Antibody Fv variants against the cyanophage baseplate Pam3 plug gp18 domain-containing protein

Target, from Hyphomicrobiales: MSSYEIPIIDVPYQRLKTFLNGVDVALSLNWNDWLGRWSLDVEIDDETRVAGLRLVPGTDLVAGFNLGIGRLVLVDWAGRGGNPGRADLPSGTFRLISMA

Starting Fv (H: heavy, L: light, target residues unprefixed; each chain numbered sequentially): VH: QVQLVESGGGVVRPGRSLRLSCAASGFTFSNYQMNWVRQAPGKGLEWVAYISDDGRNKYYRDSVKGRFTISRDDSKNTLYLQMNSLRTEDTAVYYCARQNIVYGYGNTLYDILDVWGLGTTVTVSS VL: DIVMTQSPLSLSVTPGEPASISCRSSQSLISGDGKYELDWYLQKPGHSPQLLIYLLSNRFSGVPDRFSGSGSGTEYTLKISRVEAEDVGVYYCMQTFLYPYTFGQGTKLEIK

Predicted complex (target, then binder):
């Protein structure tokens, strides 16, 4: 499959290790209660390469960083509009998709 | 049969160096990440170092960082641990351990230490 | 560093009776796909460690079904339904969630 969904569980901080476009990465998702938003950190080789990316739908979240990991796109799966709230990622209302 | 055999342990004084080897057989060594884990006399297990399958990524516990170097020679199916500036607290049995990958949902990766060597003893005393 | 705390540190069990070993982590070990990165190892006397249980509850190849793992949050349990003489040794929990990987202190199982 040329794309797949990044699994997300119902906790405000979570981390998973995966294989994106031939690269071992760790992705961390963080909910900030004060700002009301989700962010993404990307680790390669146990080093944080990008931190604090806002999870907004419609664009490649890692575009321009030259990480070699392909594209990561947040998709408004339910067509609800807006940005993901605390429950919107665990529920699958918005889904994080890896593509080559 | 899958097997890991360590060697190179011995008795040395503080400040000296030792090089441990781990000979791998029964599997394609170059496909696996490898680890060193140690166990001080009468104590529990302590992870020491990691090396990726291609040898490019190496991680160390803080207490050995800058003193120990993990390396591999895939042509000899051998893992190494170069231990410099040895201290009495480095006294332990040293195990090499093969890391394997378990796949989870959505291409998630999980690491396990599925094969362990026999151990080699390092004693650092004045 | 993630601290792994085991209890009890030692137990003595009559053959055929159950045993239960607890492990607690200083933070959650749950991955984004819902699995816990918590493994259990047995070190029999005079031997190197061997993998028993991986990802909380999965028995490794060749491990008898009298061994089971469970847990939630930051608390995890290894159970042996009926202890046998070959089960003697030291049991360790280990986390692989973050480097450095860390082990619990170990739980020594003896036969009465």

All structures and binding outcomes here come from computation, not experiment.

1. Tyrosine in place of H:Leu109, in CDR-H3, is predicted to strengthen binding. Both residues pair their backbone with target Lys17 and lie against Lys17, Thr18 and Phe19, but H:Tyr103 and H:Asn107 now reach Phe19 too. The aromatic ring may help settle the loop along this strand. This variant becomes the working design.

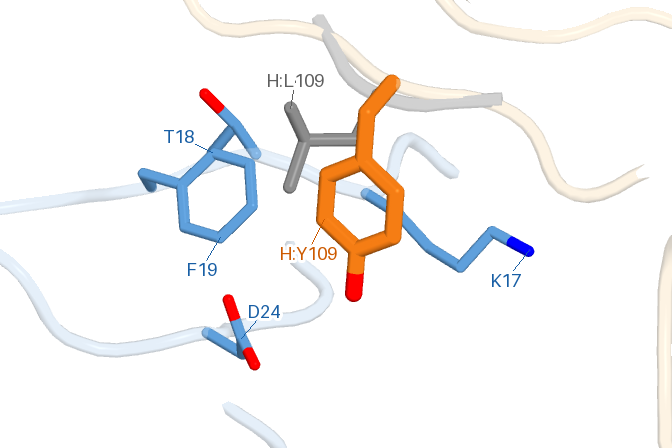
Tyrosine (orange) in place of H:Leu109 (gray), with target Lys17, Thr18, Phe19 and Asp24 in blue. Each close-up shows one of several predicted models, with close polar atoms joined by dashes; a bond that most other predictions lack is treated as absent in the text.

2. With glutamine in place of H:Tyr103 and leucine in place of L:Asp33, computed binding drops sharply. The tyrosine rests on Phe19 and the CDR-L1 aspartate on Pro7. The variant cannot be placed reliably on the target, so its contacts are unknown, and neither swap can be singled out.

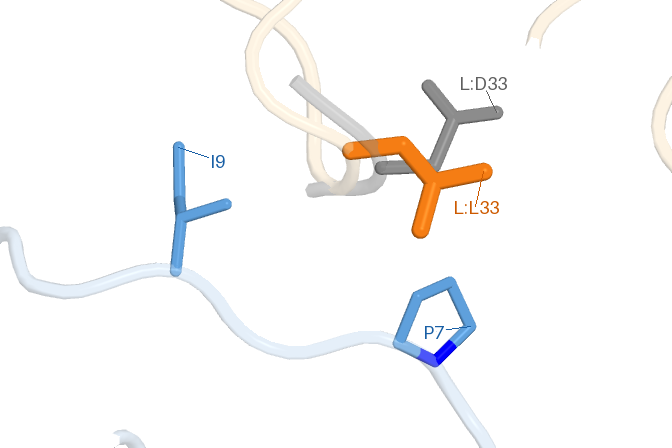
Leucine in place of L:Asp33, overlaid on the earlier pose near target Pro7 and Ile9.

3. Glutamate in place of H:Tyr105, with serine in place of L:Gly32, is expected to hurt. The tyrosine covers Tyr4 and Pro7, whereas glutamate only grazes Tyr4. The serine keeps the backbone bond to Arg15 and adds contacts with Pro7, Gln14 and Leu16. Losing the ring is a plausible cost, though the serine may contribute.

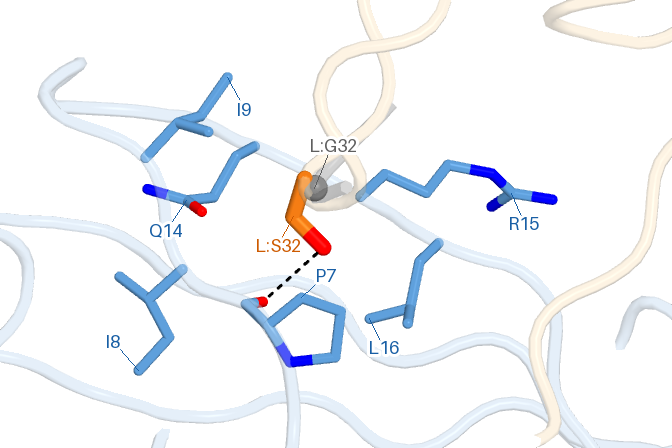
Serine in place of L:Gly32, among target Pro7, Gln14, Arg15 and Leu16.

4. Serine in place of H:Asn57 and glycine in place of H:Tyr105 lower computed binding. In CDR-H2, serine preserves the hydrogen bond to Asp45 but not the packing, while glycine gives up most of the contact with Tyr4 and Pro7. As in variant 3, the missing ring is suspect but not isolated.

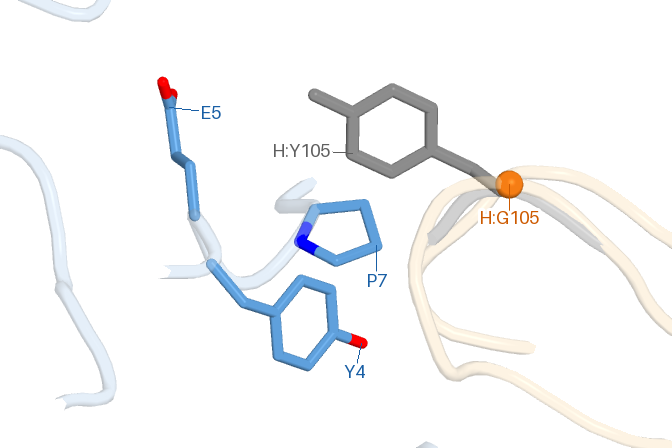
Glycine in place of H:Tyr105, facing target Tyr4, Glu5 and Pro7.

5. Leucine in place of H:Asn107, plus tyrosine in place of H:Thr108, is predicted to weaken binding greatly. The original pair hydrogen-bonds to Tyr4, Thr18 and the Phe19 backbone, and contacts Leu16. No dependable pose emerges for the variant; this stretch of CDR-H3 may need compact polar side chains.

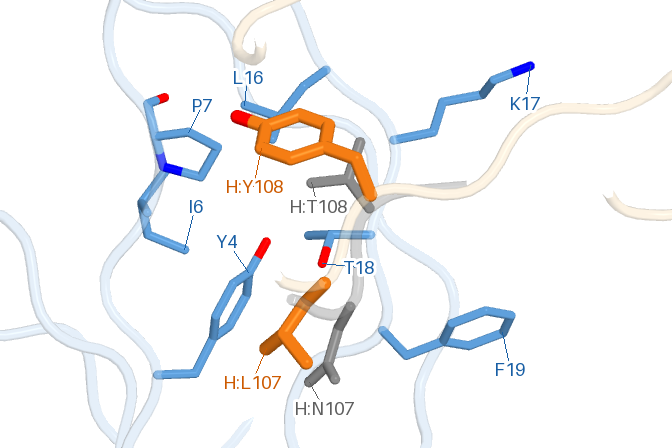
Leucine and tyrosine in place of H:Asn107 and H:Thr108, overlaid on the earlier pose near target Tyr4, Leu16, Thr18 and Phe19.

6. Arginine in place of L:Tyr99, in CDR-L3, leaves computed binding about level. Packing against Asp46 gives way to a salt bridge with the same loop residue, apparently an even trade. The working design keeps its tyrosine.

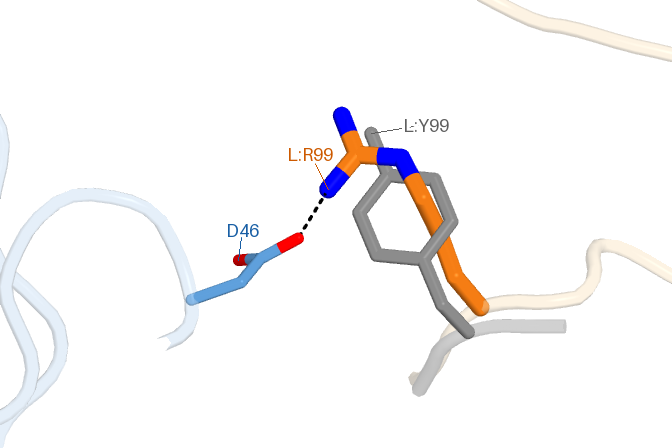
Arginine in place of L:Tyr99, beside target Asp46.

7. Tryptophan in place of H:Tyr105 and aspartate in place of L:Ser31 make little predicted difference. The larger ring covers Tyr4 and Pro7 as tyrosine does, suggesting that either aromatic can serve here. The aspartate leans on Leu16, which serine only brushes. Neither swap is kept.

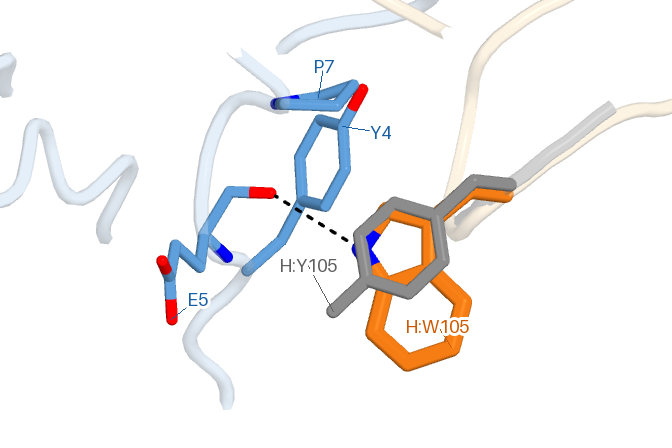
Tryptophan in place of H:Tyr105, with target Tyr4, Glu5 and Pro7.

8. With arginine in place of both H:Ser52 and L:Tyr99, computed binding goes up sharply. The CDR-H2 serine has no stable target contact, but H:Arg52 forms a salt bridge with Asp45 while L:Arg99 pairs with Asp46. H:Asn57 shifts its hydrogen bond from Asp45 to Asp46, and H:Asp111 loses its bridge to Lys17. Since L:Arg99 alone is neutral, the gain appears to need H:Arg52, perhaps with both positive charges complementing the acidic loop. Both swaps enter the working design.

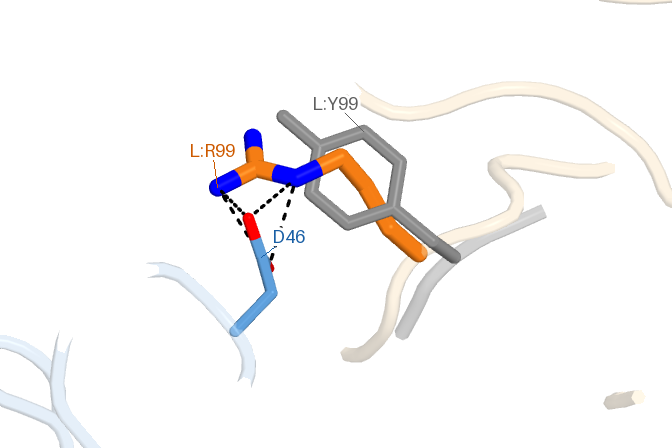
Arginine in place of L:Tyr99, facing target Asp46.

9. Glutamate in place of H:Thr108 and tryptophan in place of H:Asp111 are expected to hurt badly. Glutamate retains threonine's contacts with Tyr4 and Leu16 and adds Pro7; tryptophan, like aspartate, hardly reaches Lys17. However, H:Tyr105 leaves Pro7 and H:Asn57 loses its bond to Asp46. A charge amid nonpolar residues, or extra bulk in the loop, could be responsible.

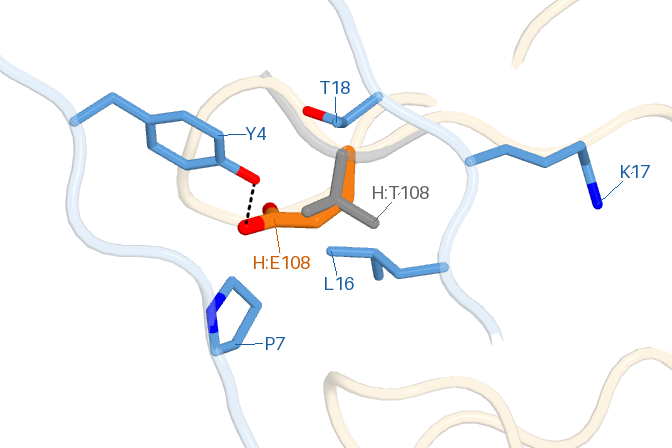
Glutamate in place of H:Thr108, near target Tyr4, Pro7 and Leu16.

10. Glycine in place of H:Asn107, with asparagine in place of L:Asp33, sends computed binding far down. Glycine keeps the backbone bond to Thr18 but loses Tyr4 and Phe19. H:Tyr103 also comes off Phe19, and H:Tyr105 off Pro7. The light-chain residue only skims Pro7 and Ile9 either way, so a loosened CDR-H3 is the likelier, though unproven, cause.

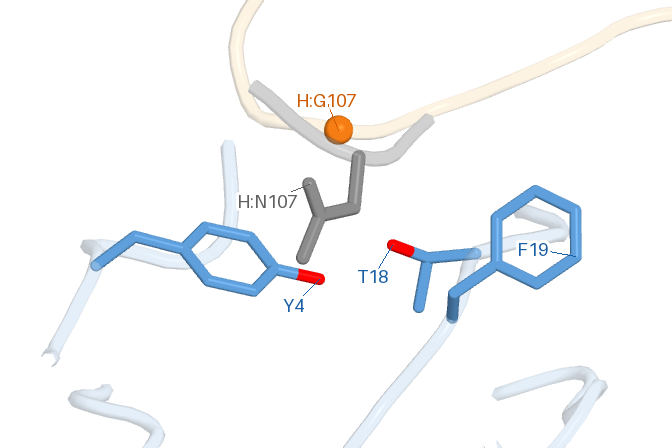
Glycine in place of H:Asn107, with target Tyr4, Thr18 and Phe19.

11. Valine in place of H:Asn57 is predicted to weaken binding. Valine still sits against Asp45 but cannot donate the side-chain hydrogen bond to Asp46, suggesting that this acidic loop prefers a polar partner. The bond from H:Thr108 to Tyr4 also disappears.

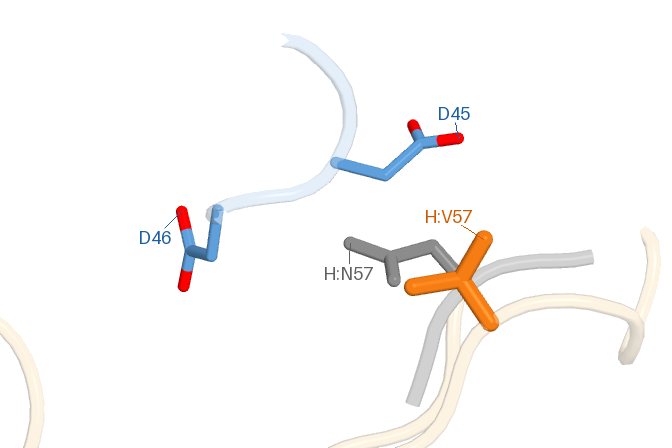
Valine in place of H:Asn57, beside target Asp45 and Asp46.

12. With phenylalanine in place of L:Ile30, in CDR-L1, computed binding goes down. Both side chains rest on Ile9, and the only contact lost is the bond from H:Thr108 to Tyr4. The local contacts do not explain the drop.

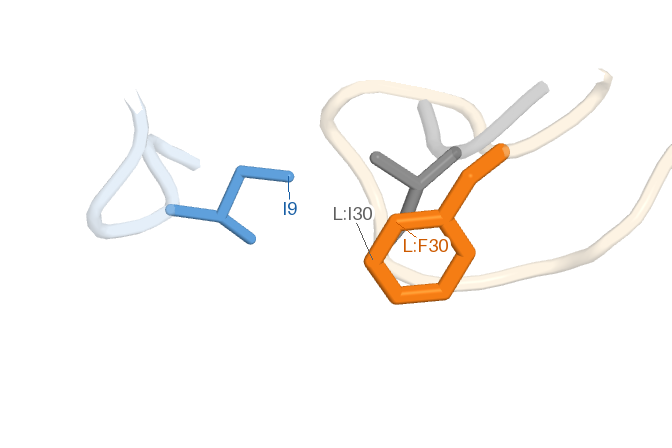
Phenylalanine in place of L:Ile30, next to target Ile9.

13. Tryptophan in place of H:Tyr105 and tyrosine in place of L:Ser31 are expected to hurt severely. Unlike serine, L:Tyr31 presses against Arg15, Leu16 and Lys17, hydrogen-bonding to the last. Yet the tryptophan leaves Pro7 and scarcely meets Tyr4, and L:Phe97 loses its backbone bond to Arg15. Tryptophan is tolerated in variant 7, so the bulky tyrosine may be displacing its neighbours, although the working design has also changed since then.

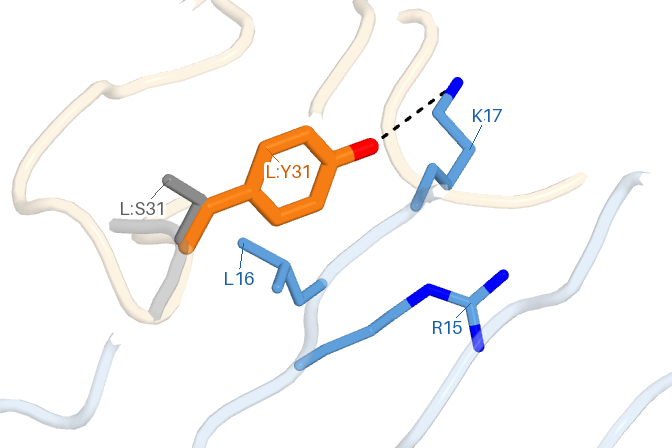
Tyrosine in place of L:Ser31, along target Arg15, Leu16 and Lys17.

14. Arginine in place of H:Gln33, together with phenylalanine in place of H:Tyr109, is expected to help. The CDR-H1 glutamine makes no lasting contact, whereas arginine forms a salt bridge with Asp24. Phenylalanine keeps tyrosine's contacts and also meets Asp24, while H:Arg52 moves its bridge there from Asp45. Engaging this additional acid probably supplies the gain, but the swaps cannot be credited separately. The working design takes both.

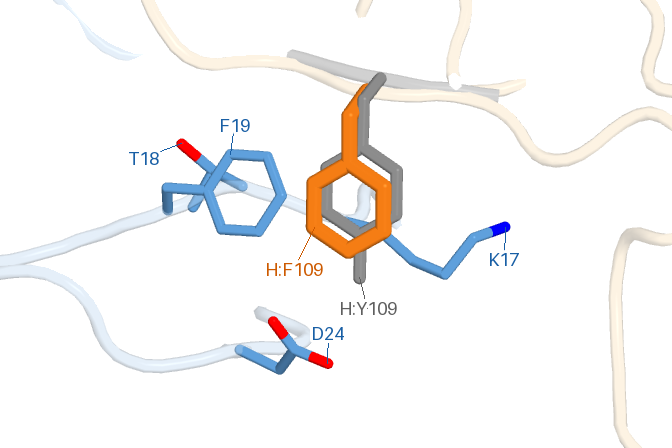
Phenylalanine in place of H:Tyr109, with target Lys17, Thr18, Phe19 and Asp24.

15. With histidine in place of H:Arg56 and leucine in place of L:Phe97, computed binding is essentially unchanged. Histidine loses the salt bridge to Asp45, but H:Arg52 takes it up, which may compensate. Leucine keeps the backbone bond to Arg15 without the ring's packing. Neither swap is carried forward.

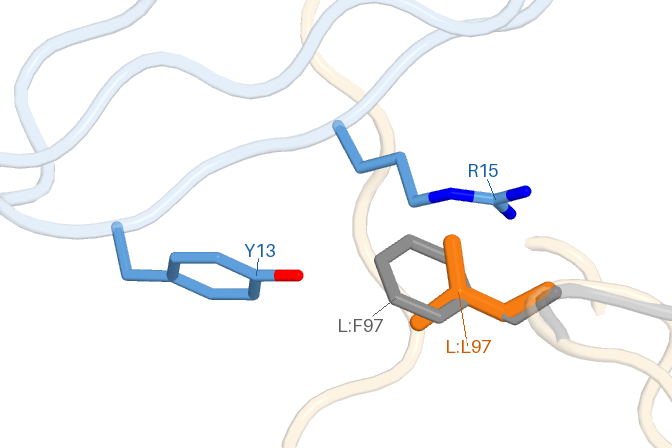
Leucine in place of L:Phe97, near target Tyr13 and Arg15.

Variant 14 ranks best overall, with predicted binding far above the start and a confidently modelled interface. It carries H:Arg33, H:Arg52, H:Phe109 and L:Arg99.

Its sequence: VH: QVQLVESGGGVVRPGRSLRLSCAASGFTFSNYRMNWVRQAPGKGLEWVAYIRDDGRNKYYRDSVKGRFTISRDDSKNTLYLQMNSLRTEDTAVYYCARQNIVYGYGNTFYDILDVWGLGTTVTVSS VL: DIVMTQSPLSLSVTPGEPASISCRSSQSLISGDGKYELDWYLQKPGHSPQLLIYLLSNRFSGVPDRFSGSGSGTEYTLKISRVEAEDVGVYYCMQTFLRPYTFGQGTKLEIK

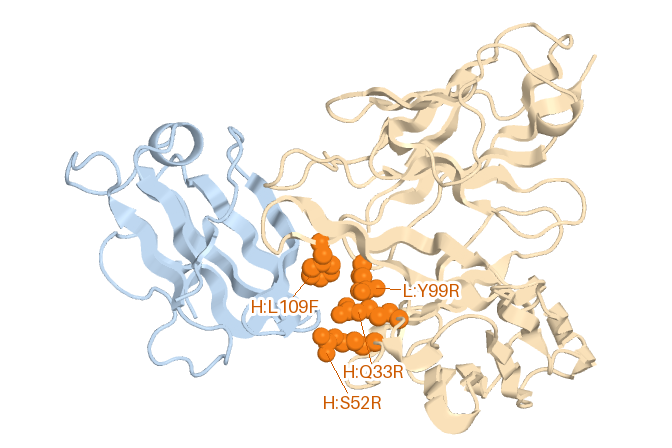
The final complex, with the target pale blue, the binder pale orange and side chains that differ from the start as orange spheres.

The predictions favor positive charge facing the target's acids: H:Arg33 and H:Arg52 at Asp24, H:Arg56 at Asp45 and L:Arg99 at Asp46, supported by a hydrogen-bond donor at H:57. A new salt bridge that merely replaces packing may bring no gain.

In CDR-H3, they favor aromatics at H:103 and H:109 around Phe19, another at H:105 over Tyr4 and Pro7, and compact polar residues at H:107 and H:108, where the loop runs along the target strand. The light chain completes the modelled interface with L:Ile30 on Ile9, backbone bonds from L:Gly32 and L:Phe97 to Arg15, and the acidic L:Glu37 opposite Lys17.

Swaps to avoid are valine at H:57 and phenylalanine at L:30. On the less direct evidence of paired swaps, the predictions also disfavor removing the CDR-H3 rings, replacing H:Asn107, and putting large side chains at H:108 or L:31, even when these add contacts.